The target is an ABC-2 type transport system ATP-binding protein from the Terrabacteria group.

Target sequence: MSLLDIRGVSMTRGRDQVLRDIDLRVEPGRIYGLLGPNGSGKTTLFKSILGANDHTGTIVRAPGLRVGRLIEYPAFYGCLTLRENLELHARYLRCPLREVPGLLAEVGLGDRADLRFSRTSLGMKQRLGIARALLGEPGLVLLDEPTNGLDPIGIRDIRELVRSVQRERGTSMVVSSHNLTEIASLADHLLFMRAGRIIRRMDAHEARGDLEGLYATVLGDAAR

Starting minibinder: MKKKIILLLQYPIQDYAQLHYPDTFEEVQEEIKDATIEELKEIAKEMMPDFDVDELVKEIENE

Predicted complex (target, then binder):
């Protein structure tokens, strides 16, 4: 049974067609990598799933599905601690505050709970954003470029965190990226997106076996 | 108490506006910056009609 069924979804902003006949099914317990260059429509697709855009076509969610998100930079309060920031979101969602310590620990911020947000590194900010996305035990989480701006160690750490969360919770995820190597090592399935379309789909396991070939064929034309 | 309620009302408004109204997000932030609790409740009710802002404030007042 699909968690999310997207059929024929198009979205126009002004006169620009940003999404073009998107079809996508998200199955339980899977990580989908949404790969494409900036401007390919990845963020717009996430916003359409969240109901923030008008679109044609249909988007059907499984009954009772809660969707968590890390899209753009969350408006956390710099003067509040990490714990206090998550507690604000927990109260907004009507989630038990007792979830907050466990989430902070899960994203590797447990011993930093009383640090002010203004004092955190970019990697810590991304970890807090992931913790926020997990509040309320959502069945699906959308992560928009969660490693962007991080150094190689930070990228590895976020990748391992995302995989650990999926393994331990069974949470389904759609993770956007413009970097094939990073997303192929994280996802179960890859969706290649270009000019508002999903132009190719493949098992991430197969992609890991031939990254050079994929760069030369599927992504070579996009890079040009 | 009063400051806590203000932050708790400002937060959902900002979160919702950032997702749904990104082009006017900064204007929303400026509007709520010095708003009273009553003004924040009105904004939240208008922007997010399914959000029970009165119950949320009541819960905080009972802590």
């Amino acid at each position: 049974m699909s968690l999310l069924d997207i059929r024929g979804v198009s979205m126009t902003r002004g006169r620009d067609q940003v999404l073009r006949d998107i079809d996508l099914r998200v199955e339980p317990g899977r990580i989908y990598g949404l790969l494409g260059p900036n401007g390919s429509g990845k963020t717009t697709l996430f916003k359409s799933i969240l109901g923030a855009n008008d679109h044609t076509g249909t988007i059907v969610r499984a009954p009772g599905l809660r969707v968590g998100r890390l899209i753009e930079y969350p408006a956390f309060y710099g003067c509040l601690t990490l714990r206090e920031n998550l507690e604000l979101h927990a109260r907004y969602l009507r989630c038990p505050l007792r979830e907050v310590p466990g989430l902070l620990a899960e994203v590797g911020l447990g011993d930093r709970a009383d640090l002010r947000f203004s004092r955190t590194s970019l990697g810590m900010k991304q970890r807090l954003g992931i913790a926020r996305a997990l509040l309320g035990e959502p069945g699906l989480v959308l992560l928009d470029e969660p490693t962007n701006g991080l150094d190689p160690i930070g990228i590895r750490d976020i990748r391992e965190l995302v995989r650990s969360v999926q393994r331990e919770r069974g949470t389904s995820m759609v993770v956007s990226s413009h970097n094939l190597t990073e997303i192929a090592s994280l996802a179960d399935h890859l969706l290649f997106m270009r000019a508002g379309r999903i132009i190719r789909r493949m098992d991430a396991h197969e992609a890991r076996g031939d990254l050079e070939g994929l760069y030369a064929t599927v992504l070579g034309d996009a890079a040009r | 108490m009063k400051k806590k309620i203000i932050l708790l009302l400002q937060y959902p408004i900002q979160d919702y506006a950032q997702l749904h109204y990104p082009d006017t997000f900064e204007e929303v932030q400026e509007e709520i910056k010095d708003a009273t609790i009553e003004e924040l409740k009105e904004i939240a009710k208008e922007m997010m009609p399914d959000f029970d802002v009165d119950e949320l404030v009541k819960e905080i007042e009972n802590e």

All structures and effects described here come from computation, and none was measured in an experiment.

The first design makes the replacement Pro12Val in the binder's helix 1, and predicted binding is much stronger. Both side chains rest against the target's Tyr92. Elsewhere, the backbone of binder Leu7 gains a hydrogen bond to target Tyr77, while binder Tyr11, Gln14 and Leu56 give up contacts. Proline lacks the backbone NH that a helix relies on, so valine may let this helix settle more comfortably. This design becomes the parent.

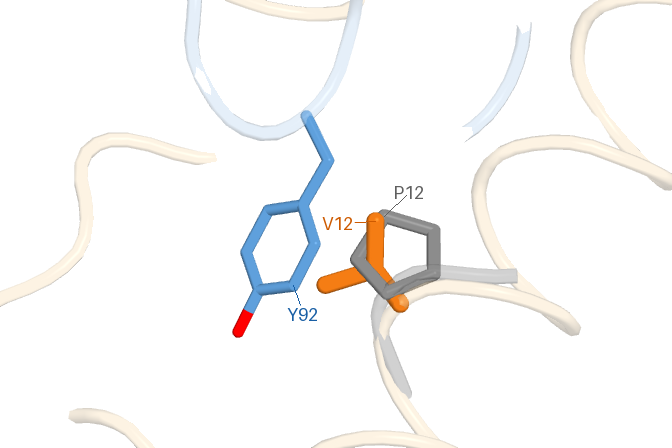
Pro12Val beside target Tyr92, with the old side chain in gray, the new one in orange and the target in blue. These views use one predicted model apiece and draw its polar contacts as dashes; only those that persist from model to model count as bonds in the text.

Met48Phe/Phe51Ile/Glu55Asp/Ile60Thr underperforms the parent in silico by a wide margin. Binder positions 48 and 51 nearly lose touch with target Tyr92, as does position 60 with target Arg91. Asp55 adds a salt bridge to target Arg94, apparently too little to make up for the looser packing.

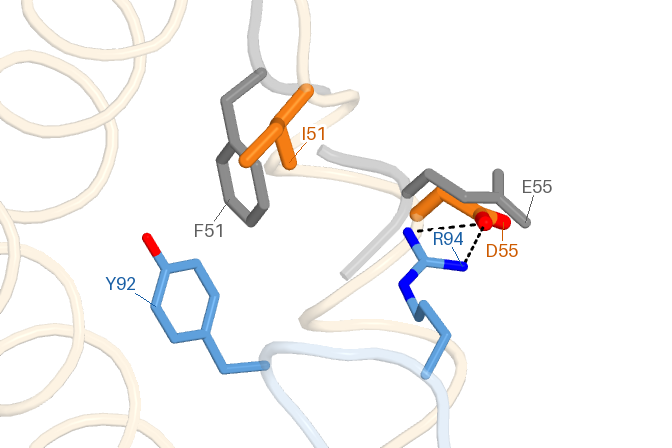
Phe51Ile and Glu55Asp with target Tyr92 and Arg94.

With Leu7Val, predicted affinity holds steady, and the parent stays. Valine still lies against target Tyr77 and also meets target Leu88. Its backbone hydrogen bond to Tyr77 is gone, but binder Gln14 supplies another, suggesting an even trade.

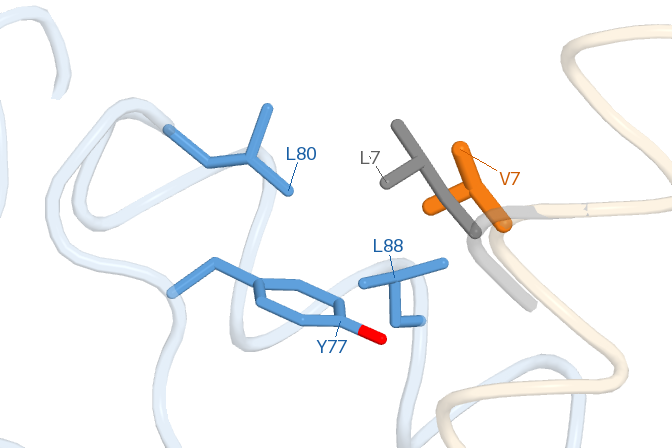
Leu7Val with target Tyr77, Leu80 and Leu88.

Leu19Gly is predicted to diminish binding greatly. Leucine nestles among the target's Lys47, Leu50, Ala52 and Arg69, whereas glycine only grazes the last two, and binder His20 also comes off Ala52. Lost nonpolar contact is the likely cause, perhaps compounded by a floppier helix.

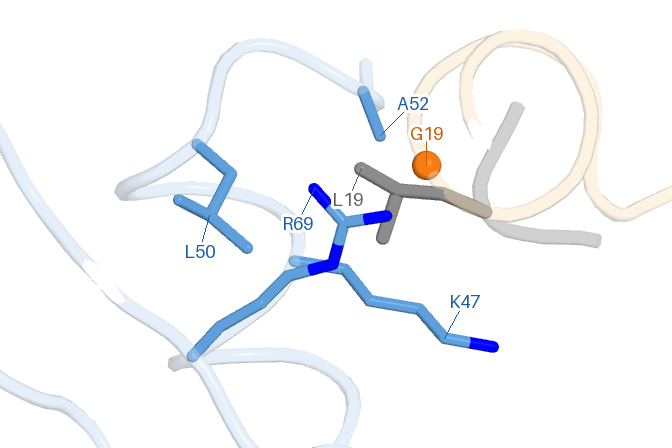
Leu19Gly with target Lys47, Leu50, Ala52 and Arg69.

For Leu7Tyr/Asp15Glu/Gln18Lys/Glu63Lys, predicted affinity falls steeply. The binder cannot be placed reliably, so only the old contacts offer clues. In the parent, Asp15 pairs with target Arg69 and Arg132, and Glu63 with target Arg91. Lengthening one acid and reversing the other's charge could upset these salt bridges, though no single replacement can be blamed.

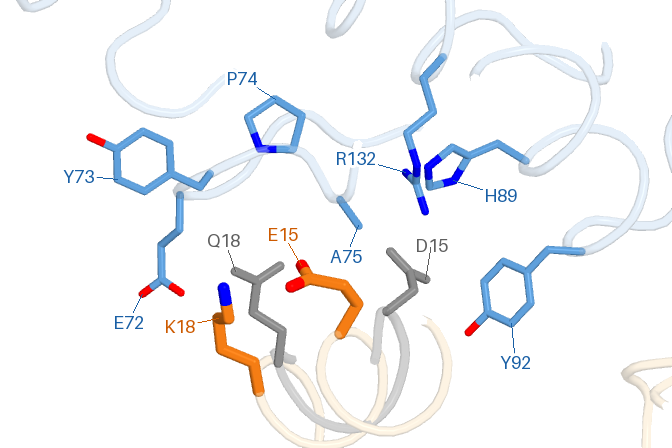
Asp15Glu and Gln18Lys near target Glu72, Tyr73, Tyr92 and Arg132.

Lys3Arg/Leu8Gln/Gln14Arg/Glu55Gln is predicted to boost binding. Gln8 keeps leucine's packing against target Leu88 and Arg91 while adding hydrogen bonds to Arg91 and the Leu88 backbone. Arg14 lies on target Ala75 and bonds to its backbone, where glutamine made only glancing contact. Arg3 and Gln55 merely brush the target, and binder Gln10 gains a hydrogen bond to target Tyr77. The new bonds plausibly explain the gain, although their separate contributions are unknown. All four replacements pass into the new parent.

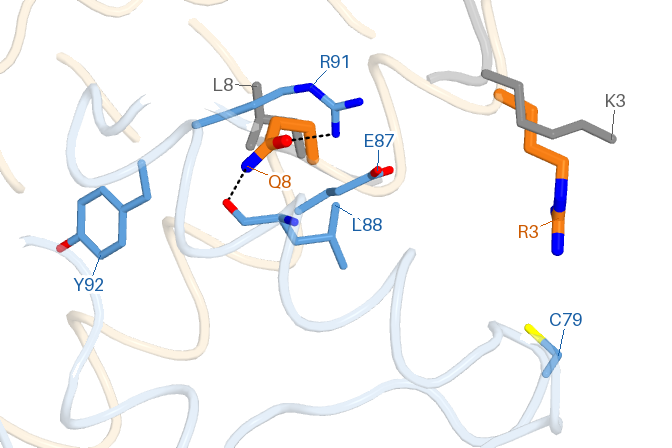
Leu8Gln and Lys3Arg with target Cys79, Leu88 and Arg91.

Asp15Pro makes predicted binding far weaker, and no dependable complex emerges. Proline removes the charge that engages target Arg69 and Arg132, and it probably distorts helix 1 as well.

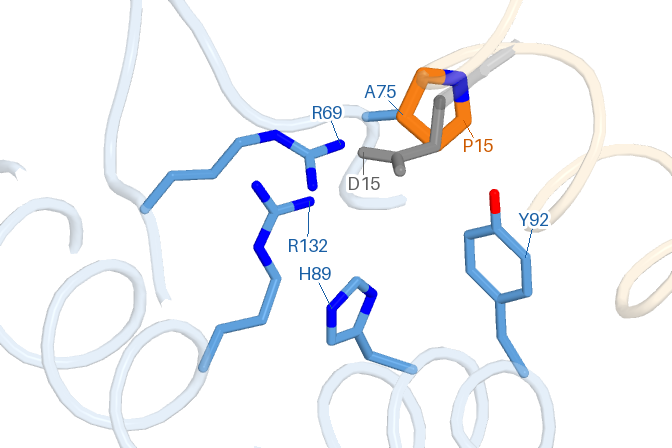
Asp15Pro laid onto the parent's pose, near target Arg69, Tyr92 and Arg132.

The design Leu7Met/Val12Ser/Asp15Trp/Glu63Asp underperforms heavily in silico, and its placement is uncertain. A bulky, neutral tryptophan cannot reproduce the salt bridges of binder Asp15, and serine offers target Tyr92 less nonpolar surface than valine does. Either could contribute, as could the other two replacements.

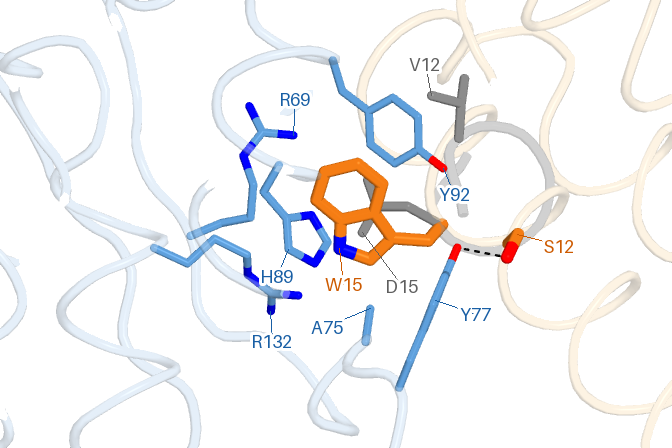
Asp15Trp and Val12Ser with target Arg69, Tyr92 and Arg132.

With Arg3Gly/Tyr11Phe/Gln18Met/Glu59Trp, predicted affinity falls sharply. The new contacts cannot be modelled with confidence, but several polar groups are gone. In the parent, Tyr11 hydrogen bonds to target His89 and Arg132, Gln18 bonds to the backbone of target Tyr73, and Glu59 pairs with target Arg94. Losing these together may account for the drop.

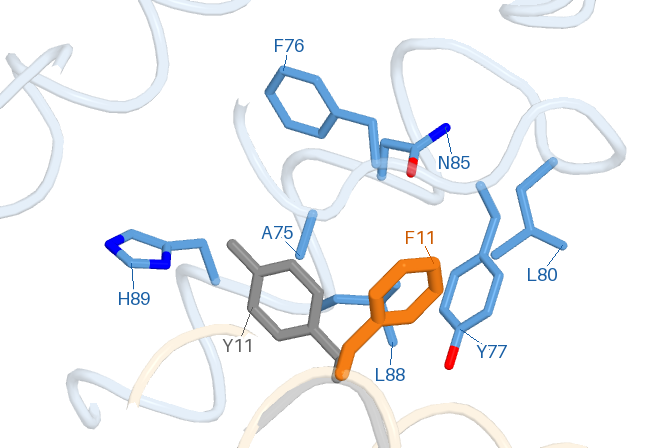
Tyr11Phe laid onto the parent's pose, among target Ala75, Tyr77, Leu88 and His89.

Gln18Arg leaves predicted binding about the same and is not kept. The hydrogen bond to the backbone of target Tyr73 disappears, and arginine only skims that residue and its neighbor Glu72. That bond therefore seems dispensable.

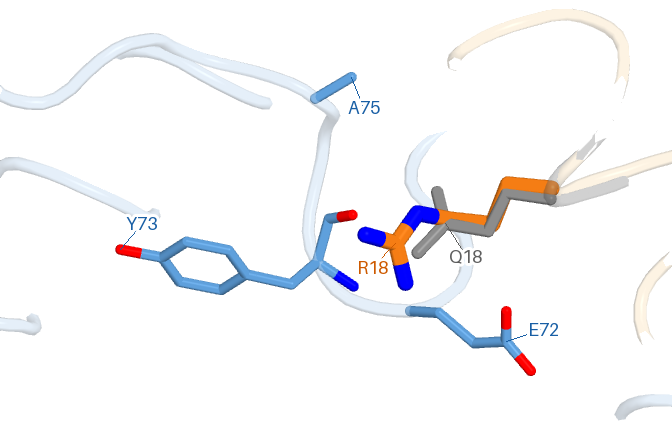
Gln18Arg with target Glu72, Tyr73 and Ala75.

Lys4Glu/Arg14Glu/Asp15Glu/Glu63Asp is predicted to diminish binding severely, leaving no trustworthy pose. Extra acids might seem suited to an arginine-rich site, but glutamate cannot donate a hydrogen bond to the backbone of target Ala75 as binder Arg14 does. Changing the reach of the acids at 15 and 63 may also misalign their salt bridges.

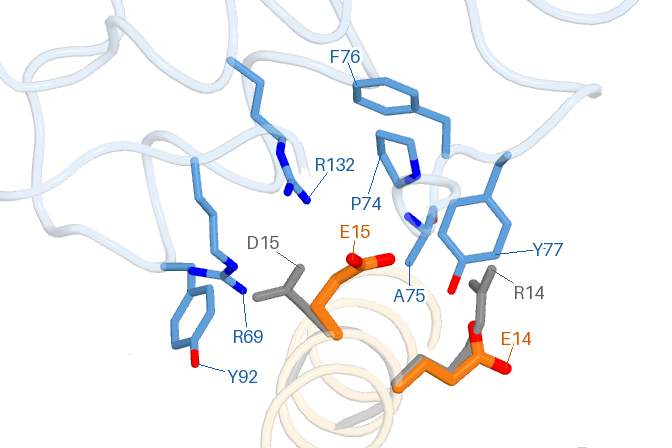
Asp15Glu and Arg14Glu laid onto the parent's pose, near target Arg69, Ala75 and Arg132.

After Leu7Gln, predicted binding is much weaker, and the binder has no well-defined position. Leucine covers target Tyr77 and Leu80. Since valine was tolerated here in the earlier parent, this patch appears to need a nonpolar partner more than one exact shape.

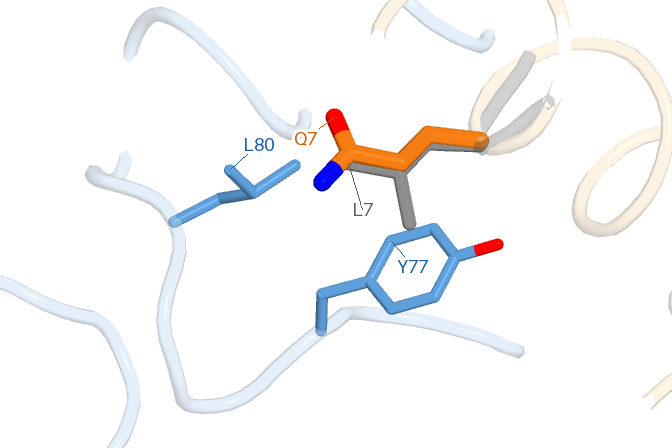
Leu7Gln laid onto the parent's pose, beside target Tyr77 and Leu80.

Arg3Phe/Gln10Ser/Tyr11Ala/Ile60Asp greatly underperforms the parent in silico, without a reliable model of the complex. Alanine removes the ring that fits among target Ala75, Leu88 and His89, along with its hydrogen-bonding hydroxyl. That is a plausible cause, but the parent's Gln10 and Ile60 also contact the target, at Tyr77 and Arg91 respectively.

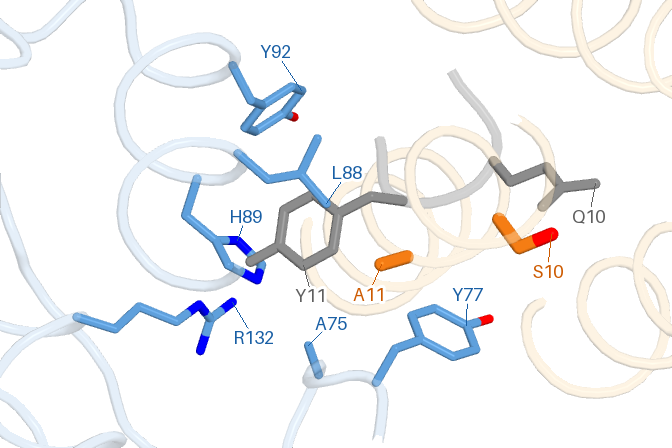
Tyr11Ala and Gln10Ser with target Tyr77, Leu88, His89 and Arg132.

Glu42Ala performs on a par with the parent in silico and is set aside. The position lies in the binder's helix 3, where neither side chain makes lasting contact with the target.

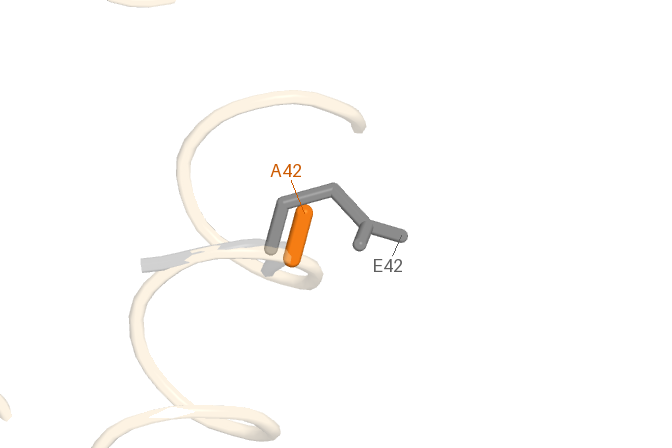
Glu42Ala, with no target residue close enough to draw.

With Gln55Glu, predicted affinity hardly moves, so glutamine stays. Restoring the original glutamate in helix 4 brings closer contact with target Arg94 but no salt bridge. This suggests that position 55 contributed little to the earlier gain.

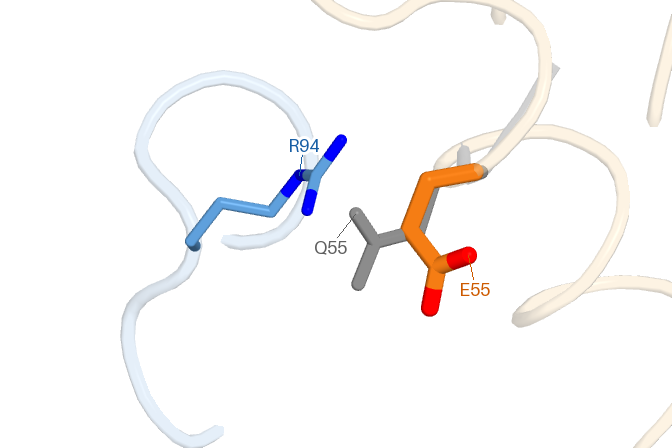
Gln55Glu beside target Arg94.

For Asp15Glu/Gln18Arg/Gln55Ser/Leu56Phe, predicted binding is weaker. Glu15 keeps the salt bridge to target Arg132 but loses hold of target Arg69 and Tyr92, and binder Leu19 also parts from Arg69. Arg18 gains contact with target Ala75, and Phe56 reaches Tyr92 as binder Phe51 leaves it. Because Gln18Arg alone was neutral, the longer acid is a reasonable suspect, though it is never tested by itself.

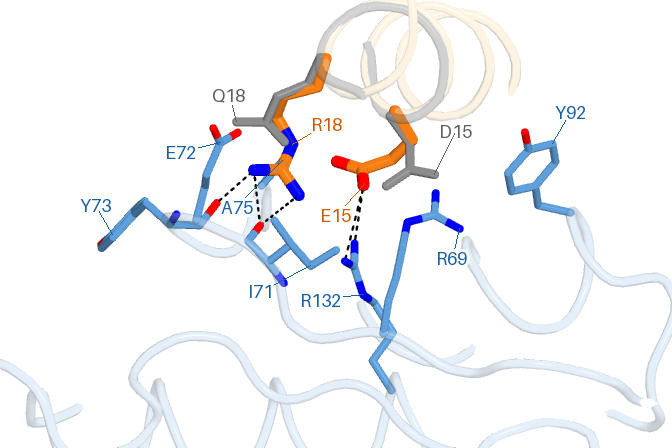
Asp15Glu and Gln18Arg with target Arg69, Tyr73, Ala75 and Arg132.

Glu38Pro/Lys41Ile/Phe51Tyr/Ile60Val leaves predicted affinity essentially unchanged and is not adopted. Binder positions 38 and 41 make no steady contribution to the interface. Tyr51 still sits against target Tyr92 and adds a hydrogen bond to its backbone, while the smaller Val60 largely withdraws from target Arg91. These effects may cancel, or both may be minor.

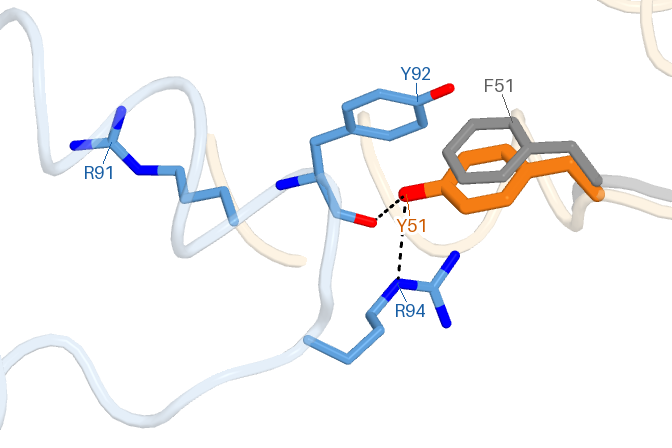
Phe51Tyr with target Arg91, Tyr92 and Arg94.

Glu59Asp roughly matches the parent in silico, and the parent is retained. The shorter acid still forms the salt bridge to target Arg94, whose place in a loop may help it accommodate either length.

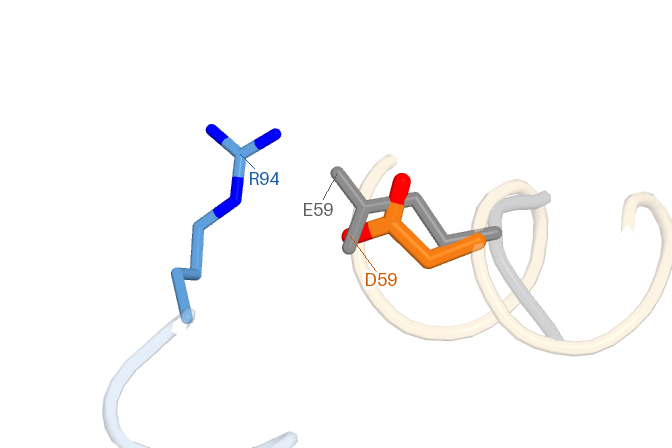
Glu59Asp beside target Arg94.

The best design overall carries Lys3Arg/Leu8Gln/Pro12Val/Gln14Arg/Glu55Gln, and its predicted binding is far stronger than that of the starting minibinder, with a confidently modelled interface.

Final sequence: MKRKIILQLQYVIRDYAQLHYPDTFEEVQEEIKDATIEELKEIAKEMMPDFDVDQLVKEIENE

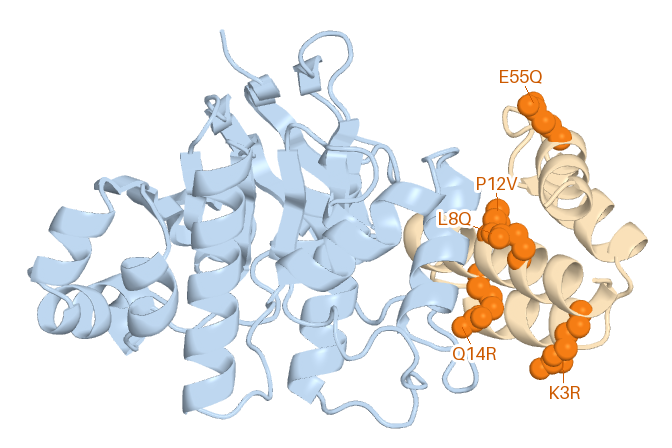
The whole final complex, with the target in pale blue, the binder in pale orange and the side chains that differ from the start as orange spheres.

The predictions favor a binder that meets this target mainly through helix 1. They call for a nonpolar side chain at position 7 against target Tyr77 and Leu80, valine over proline at 12 against target Tyr92, and leucine at 19 beside target Leu50 and Ala52. Between these, binder Asp15 bridges target Arg69 and Arg132, and binder Tyr11 combines packing with hydrogen bonds to target His89 and Arg132. Every design that alters either one underperforms in silico, though usually with other replacements present. Gln8 and Arg14, favored as part of a group, add hydrogen bonds to the target's backbone.

Beyond helix 1, the models favor keeping binder positions 48, 51 and 60 packed against target Tyr92 and Arg91, with either phenylalanine or tyrosine at 51. Either acid serves at 59, and positions 18, 42 and 55 allow some variation. The things to avoid are proline within the binding helix, glycine at 19, a polar side chain like glutamine at 7, and adding negative charge without regard to where it lands.